# A nanobody against a RelE/ParE family toxin

Let us begin with the surface that the nanobody covered. It took in one face of a helix, the loop after it, neighboring strands and the tip of the N-terminus, mixing positive charges with greasy side chains and exposed backbone. It belonged to our target, a RelE/ParE family toxin from a type II toxin-antitoxin system of Pseudomonadota.

The target sequence, possibly one domain of the protein: MTTAKVIFGPEVDAAMVRLIDFVSVDEIPDVVHFLEQVQTRLVKALATFPQSGAPFQGDVRMFAVSGYTFLYEYHAPTNEVHILSMIAPGQDWR

The starting nanobody, numbered sequentially: QVQLQESGGGLVQAGGSLRLSCAASGYTDSIFISGWYRQAPGKEREFVAAITDDDNKSYADSVKGRFTISRDNAKNTVYLQMNSLKPEDTAVYYCAAFGEDEDVEVYWGQGTQVTVSS

A model of the two together, with the target as the first chain:
């Protein structure tokens, strides 16, 4: 089966770290687990349906899952989805 | 717990048309992407078309302009209208769906055969 490979860029990792920095120590395990579930949902959706995101700017698409918005590009020659950034619920800027 | 049932496959002459249907049953409210893959003999399963619940449609380059994906939410059914069929469209066509439920799964149908003869 020729599903796309989903690759997370460093700005997504940084965004997840920033979210955890605002979480109380008691809540960190639950938040990490939830973010891992969001990541799993994103990967399953875009690996199977890489062009399902709405057009954003140029070749960049937007895909929302579990209240988080992901900016990504799909590179057809390599069949790769490159996740460029993550926008948390209520976060207003890219 | 979503089940997908394809129908509408068959034998058709080149240049002809077929419409495939994919009916979903079970906990279908969580599905927000549906689509079609196909697998020709000796080849890997490949993407054909997809539609989202906000009507964003996408197509493989090999089918653009000939195939149209659509849906009827009242029937929980997704359609693939295939026009100007070519022998290279011969394959088993699989319906696929993705939703945000507790299982976070991509669901697959059993496939329907499409054969295009010259």
């Amino acid at each position: 089966m020729t599903t796309a490979k989903v690759i997370f860029g460093p700005e997504v990792d940084a965004a997840m770290v920033r979210l955890i920095d605002f979480v109380s120590v008691d809540e960190i395990p639950d938040v990490v687990h939830f973010l891992e579930q969001v990541q799993t949902r994103l990967v399953k959706a875009l690996a199977t349906f890489p062009q399902s995101g709405a057009p954003f700017q140029g070749d960049v698409r937007m895909f929302a899952v579990s209240g988080y918005t992901f900016l990504y590009e799909y590179h057809a020659p390599t069949n790769e989805v490159h996740i460029l950034s993550m926008i948390a619920p209520g976060q207003d800027w890219r | 717990q979503v089940q997908l049932q394809e129908s509408g496959g068959g034998l058709v002459q080149a240049g002809g048309s077929l419409r495939l249907s994919c009916a979903a049953s079970g906990y279908t409210d969580s599905i927000f992407i549906s689509g079609w893959y196909r697998q020709a003999p000796g080849k890997e399963r490949e993407f054909v078309a997809a539609i989202t619940d906000d009507d964003n449609k996408s197509y493989a380059d090999s089918v653009k302009g000939r195939f149209t994906i659509s849906r009827d939410n009242a029937k929980n059914t997704v359609y693939l209208q295939m026009n100007s069929l070519k022998p290279e469209d011969t394959a088993v066509y699989y319906c696929a769906a993705f939703g945000e439920d507790e299982d976070v799964e991509v669901y697959w149908g059993q496939g329907t055969q499409v054969t295009v003869s010259s």

Every structure and binding outcome here came from computation, not measurement. Each candidate was built on the best design so far, which I will call the parent, and compared with it.

## Asn56Leu

We start with Asn56Leu, in the binder's CDR2, which was predicted to be strongly unfavorable. Asparagine had hydrogen-bonded to the backbone of target Ser52 and Gly53. With leucine, the nanobody could not be placed reliably. Leucine's side chain cannot make those bonds, a likely reason for the loss.

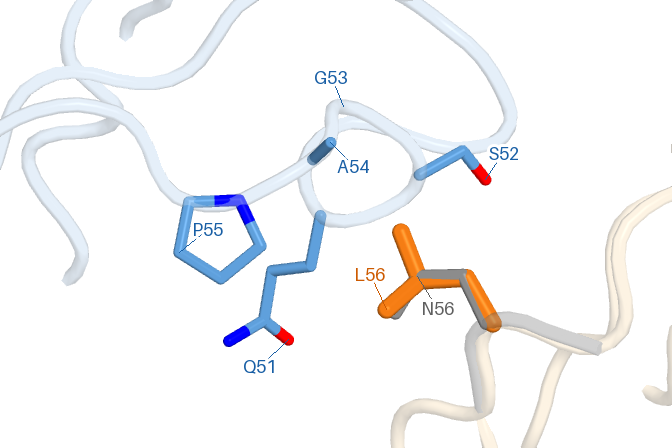
Asn56Leu laid onto the parent's pose near target Ser52 and Gly53, with the old side chain gray, the new one orange and target residues blue. These views use one predicted model apiece and draw its polar contacts as dashes; the text goes by what most predictions agree on, which may be fewer bonds.

## Gly35Pro/Glu100Asp

Gly35Pro/Glu100Asp, in CDR1 and CDR3, gave weaker predicted binding than the parent. Proline rested against target Phe49, which glycine had only grazed, but the pose moved. Glu100 had lain against target Arg41, Val65 and Ser66, hydrogen-bonding to the last, whereas Asp100 found no lasting partner. With both edits present, we cannot blame either alone.

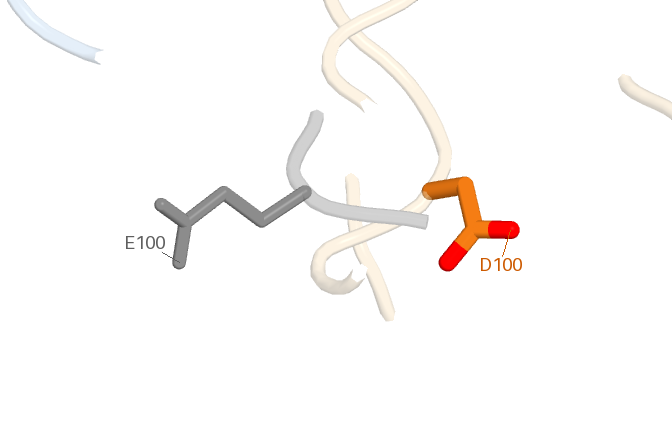
Glu100Asp, with the old binder laid onto the new pose and no target residue near enough to draw.

## Glu100Leu

With Glu100Leu, modelled binding went down. Leucine still leaned on target Arg41 and Val65, but the hydrogen bonds to the backbone and side chain of Ser66 disappeared. Packing alone apparently could not replace a carboxylate here.

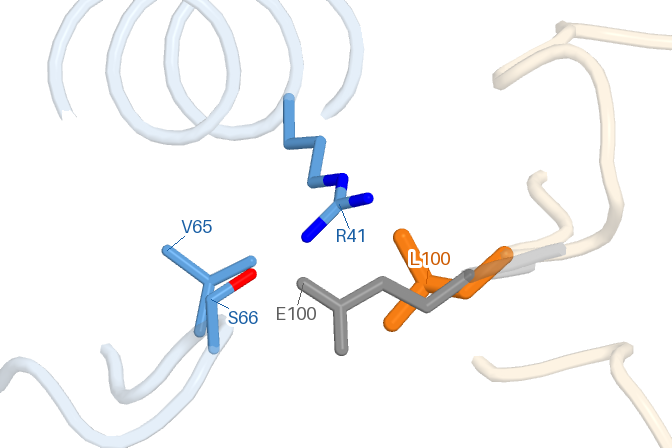
Glu100Leu beside target Arg41, Val65 and Ser66.

## Val104Ile

Val104Ile, also in CDR3, was computed to be very unfavorable. Valine had sat against target Arg41 while its backbone hydrogen-bonded to Lys44. The candidate had no dependable pose, and the contacts do not tell us why one extra carbon cost so much.

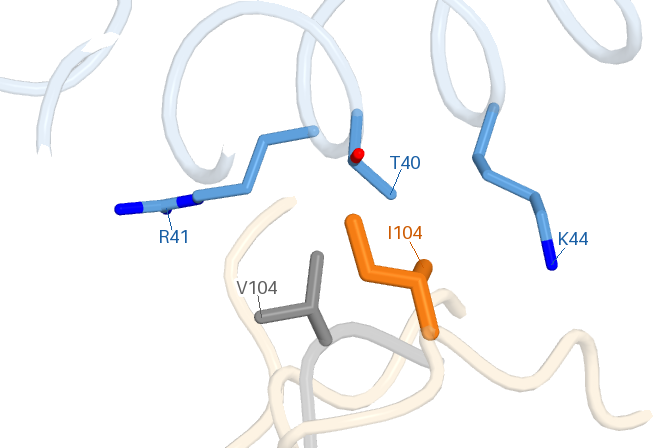
Val104Ile with target Thr40, Arg41 and Lys44.

## Phe32Ile

Phe32Ile, in CDR1, was predicted to bind more strongly than the parent. Phenylalanine had packed against target Phe63, while isoleucine only brushed Phe63 and Ala64. Less contact would not obviously help, so the gain remains unexplained, but the ring was evidently dispensable. This candidate became the parent.

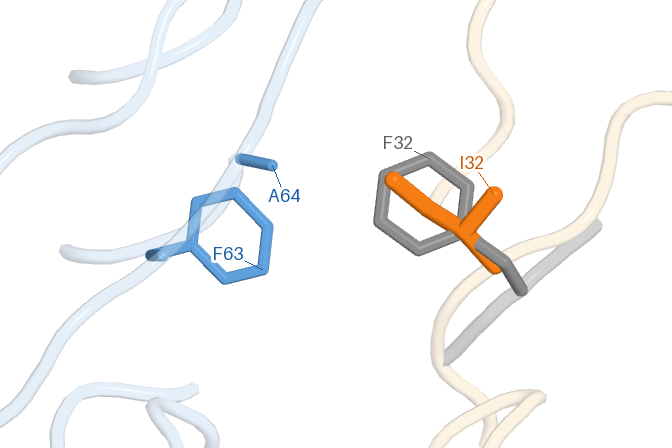
Phe32Ile next to target Phe63 and Ala64.

## Val106Ala

Val106Ala sent predicted binding sharply down. This CDR3 valine had covered target Lys44 and Thr48, and with alanine no convincing complex emerged. Both target residues offer nonpolar carbons, which a lone methyl group was probably too short to cover.

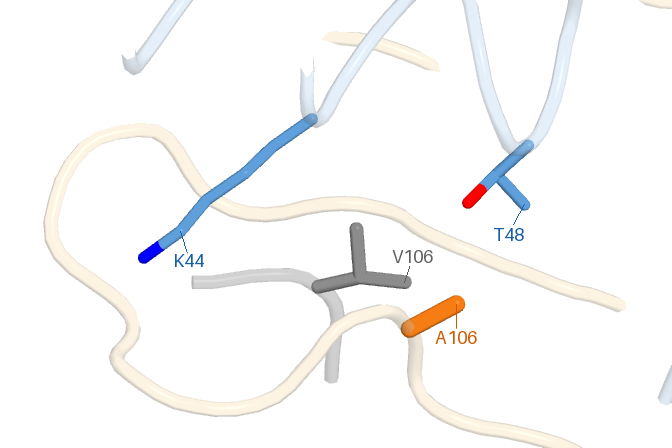
Val106Ala opposite target Lys44 and Thr48.

## Phe98Tyr

Phe98Tyr, in CDR3, was unfavorable in the prediction. Phenylalanine had nestled among target Arg41, Lys44, Ala45 and Phe49. Tyrosine kept the last three and hydrogen-bonded to the Arg41 backbone, but binder Glu100 lost its bonds to target Ser66. Accommodating the hydroxyl may have disturbed the loop, so a new hydrogen bond brought no net gain.

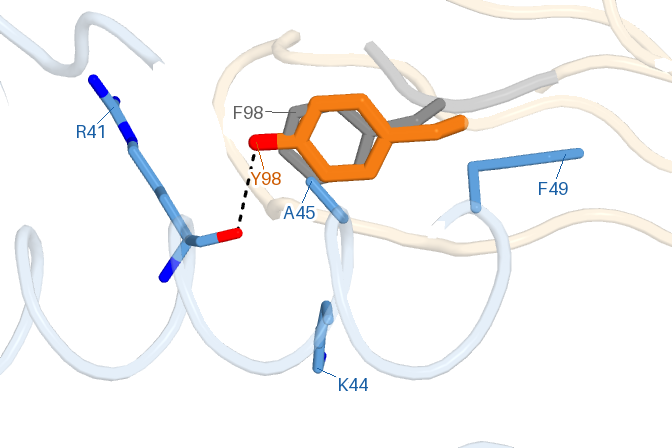
Phe98Tyr among target Arg41, Lys44, Ala45 and Phe49.

## Asn56Ser/Asp103Ser

Asn56Ser/Asp103Ser was modelled as weaker than the parent. Ser56 touched target Ala54 but lacked asparagine's bonds to Ser52 and Gly53, while position 103 made no persistent contact before or after. Binder Ser58 gained a bond to the target Gln51 backbone, but Val104 and Glu105 lost their hydrogen bond and salt bridge to target Lys44. The result fits a need for asparagine at 56, though either edit could have contributed.

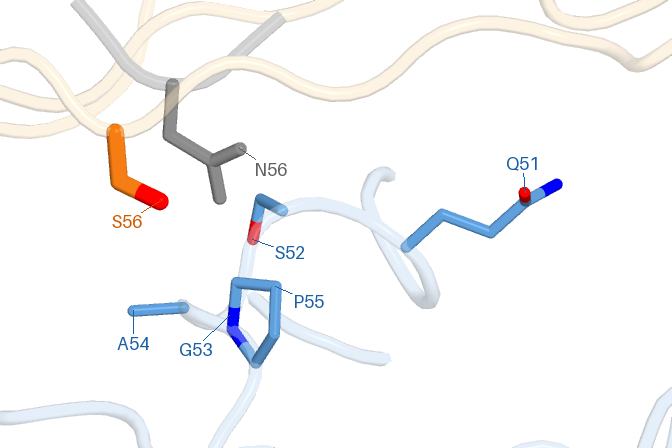
Asn56Ser beside the target stretch from Gln51 to Pro55.

## Ile33Thr

With Ile33Thr, in CDR1, computed binding fell steeply. Isoleucine had fitted against target Phe49, Ser52 and Phe63, and threonine left the pose uncertain. A smaller, polar side chain was presumably a poor partner for those aromatic rings.

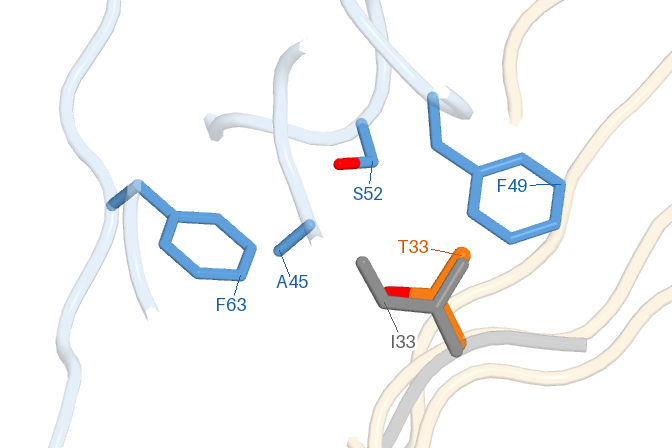
Ile33Thr with target Ala45, Phe49, Ser52 and Phe63.

## Ile33Ala/Ala50Lys

Ile33Ala/Ala50Lys was predicted to be highly unfavorable. Binder Ile33 and CDR2's Ala50 had both contacted target Phe49, and the candidate yielded no trustworthy placement. One edit stripped away hydrophobic bulk and the other added a long, charged chain beside the ring. Either might have been enough.

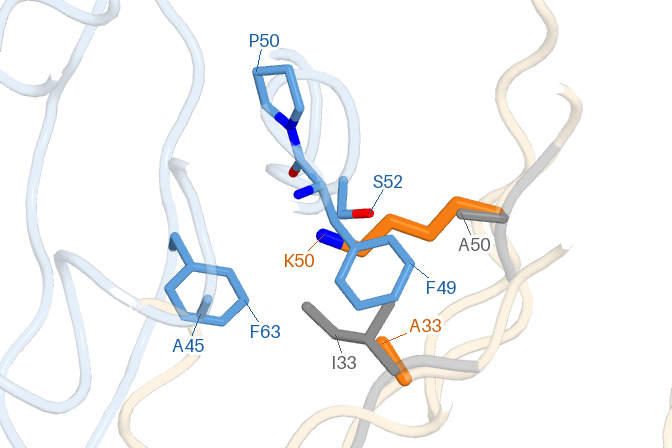
Ile33Ala/Ala50Lys laid onto the parent's pose near target Phe49, Ser52 and Phe63.

## Ala50Tyr/Val104Leu

Ala50Tyr/Val104Leu came out far weaker than the parent in the prediction. Ala50 had met target Phe49, and Val104 had met Thr40, Arg41 and Lys44, but now no pose was credible. Tyrosine may have crowded Phe49, and leucine may have shared isoleucine's trouble at 104. We cannot separate them.

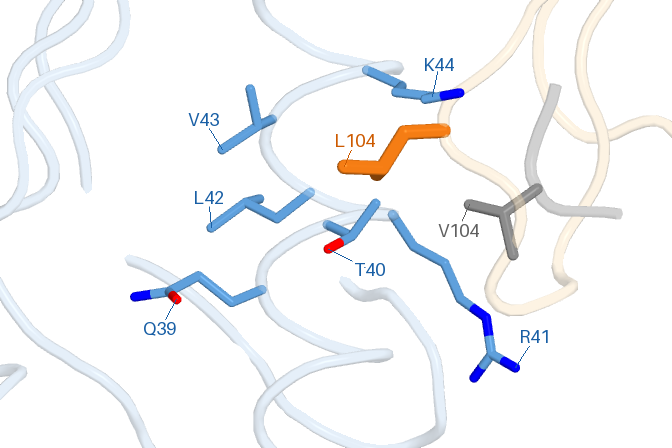
Val104Leu laid onto the parent's pose near target Thr40, Arg41 and Lys44.

## Val104Glu

Val104Glu left modelled binding about flat. Glutamate stayed against target Arg41 and hydrogen-bonded to Ser66, but gave up Thr40 and Lys44. Meanwhile binder Glu100 lost its bond to the Ser66 side chain, and Phe98 its contact with Lys44. Gains and losses seemed to cancel, and the parent stayed. Notice that glutamate is larger than valine, so size alone cannot explain the earlier results here.

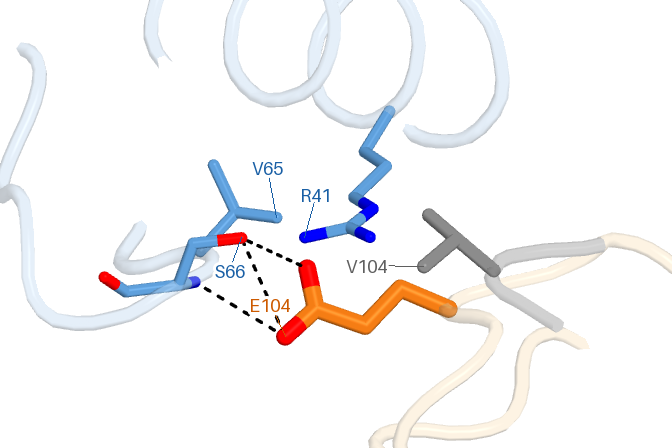
Val104Glu, with the old binder laid onto the new pose, beside target Arg41, Val65 and Ser66.

## Glu100Asp

Glu100Asp, this time alone, was predicted to be favorable. Like glutamate, aspartate touched target Val65 and hydrogen-bonded to the backbone and side chain of Ser66. The backbone of binder Asp101 gained a bond to target Arg41, while Val104 lost its bond to Lys44. Perhaps the shorter side chain drew the loop into a better fit. This casts suspicion on Gly35Pro in the earlier pair, although that parent also differed at position 32. The edit was carried forward.

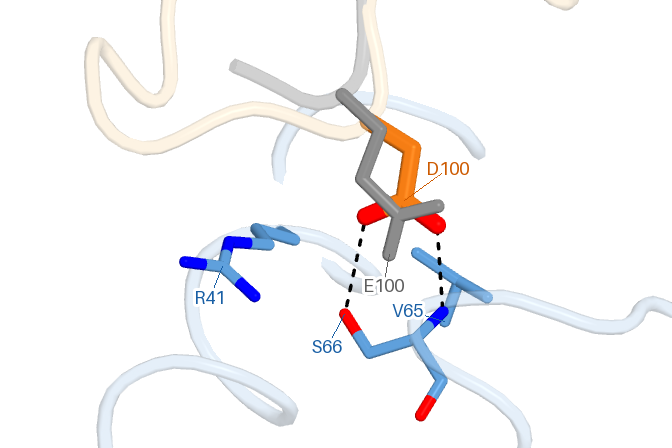
Glu100Asp with target Arg41, Val65 and Ser66.

## Ser34Glu/Glu102Asp

Ser34Glu/Glu102Asp gave stronger computed binding than the parent. In CDR1, Ser34 had skimmed target Phe49, and glutamate made no stable contact. In CDR3, Glu102 had hardly met target Arg41, whereas aspartate formed a salt bridge with it. That charge pair is a tempting explanation, but neither edit was tested alone. Both entered the parent.

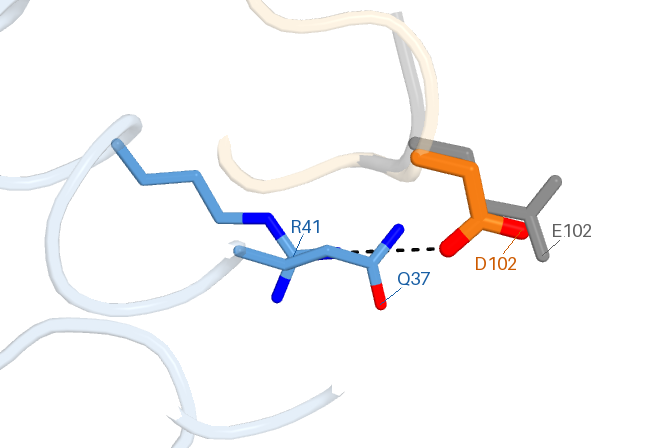
Glu102Asp near target Gln37 and Arg41.

## Thr52Leu/Phe98Val

With Thr52Leu/Phe98Val, predicted binding dropped a long way. Binder position 52, in CDR2, traded target Ser52 for Phe63. Position 98 kept target Lys44 but exchanged Arg41 and Ala45 for Thr48 and Phe49. The nanobody shifted, pulling its Ile33 off target Phe63 and its framework Tyr37 off Thr48. This candidate alone could not apportion the damage.

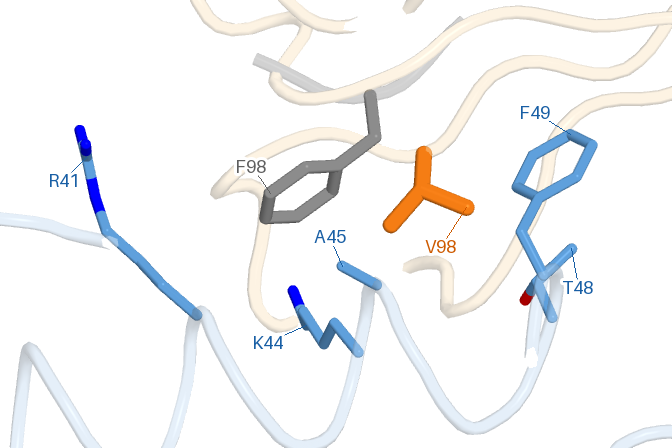
Phe98Val, from the paired edit, with target Arg41, Lys44, Ala45, Thr48 and Phe49.

## Thr52Leu

Thr52Leu by itself was very unfavorable in the modelling. Leucine kept threonine's contact with target Ser52 and added Phe63. However, binder Asn56 lost its bonds to the target backbone, and Ala50 left Phe49. The bulkier side chain probably pushed CDR2 out of position, and new contacts with target Gln51 did not compensate.

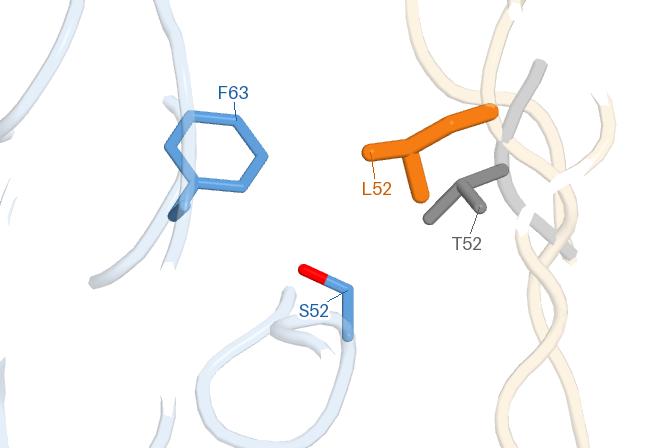
Thr52Leu against target Ser52 and Phe63.

## Phe98Val

Phe98Val by itself was predicted to be weaker than the parent, though less drastically than the pair. Valine again touched target Lys44, Thr48 and Phe49, abandoning Arg41 and Ala45. The pose moved, and the binder's Tyr37, Glu44 and Thr52 lost contacts with target Thr48, Thr2 and Ser52, respectively. The ring seems to have held the nanobody in register along the helix.

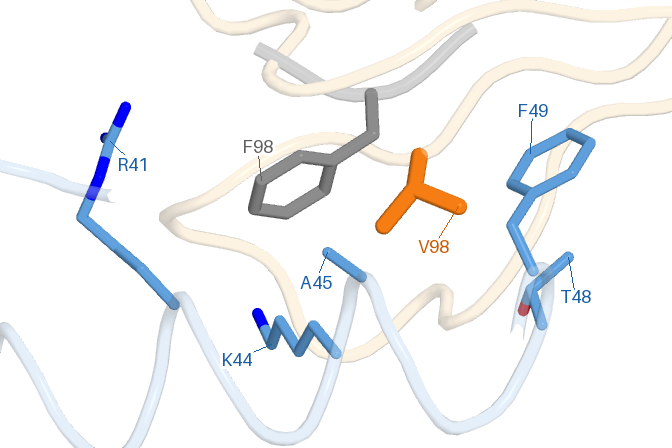
Phe98Val alone, among target Arg41, Lys44, Ala45, Thr48 and Phe49.

## What this target wants

The best design carried Phe32Ile/Ser34Glu/Glu100Asp/Glu102Asp. It was predicted to bind far better than the starting nanobody, with a confidently modelled interface.

Its sequence: QVQLQESGGGLVQAGGSLRLSCAASGYTDSIIIEGWYRQAPGKEREFVAAITDDDNKSYADSVKGRFTISRDNAKNTVYLQMNSLKPEDTAVYYCAAFGDDDDVEVYWGQGTQVTVSS

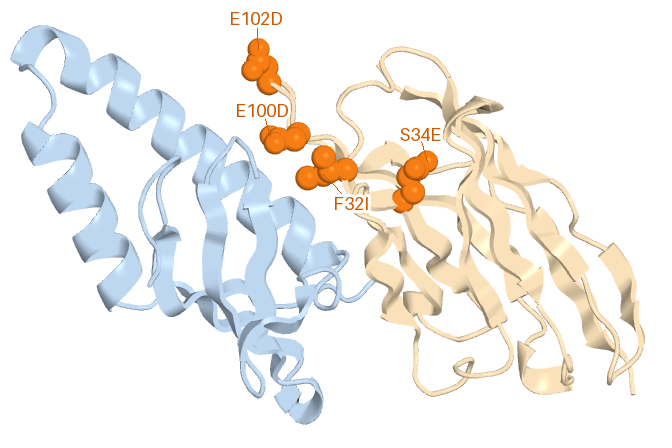
The whole final complex, with the target pale blue, the binder pale orange and side chains that differ from the start as orange spheres.

So what should we take away? The predictions favor a closely fitted nonpolar center: binder Ile33 against target Phe49 and Phe63, Phe98 along the helix, and Val106 over Lys44 and Thr48. Binder Ala50 and Ala96 also met Phe49, while framework Tyr37, Arg45 and Trp108 covered target Met1 and Thr48, though these residues were never edited singly.

Around that center, they favor precisely placed polar groups. That means a compact Thr52 in the binder, Asn56 to bond with the backbone of target Ser52 and Gly53, and short acidic side chains in CDR3. Asp100 reached target Ser66 and Arg41, and Asp102, with less certain benefit, paired with Arg41. Binder position 32 did better with isoleucine than phenylalanine, and 104 accepted valine or glutamate.

They argue against shrinking binder positions 33, 98 or 106, adding a hydroxyl at 98, putting leucine at 52, 56 or 100, or using isoleucine at 104. Large residues at 50 and proline at 35 remain suspect. Above all, the predictions favor edits that preserve the neighboring contacts, since a new contact often came at the price of established ones.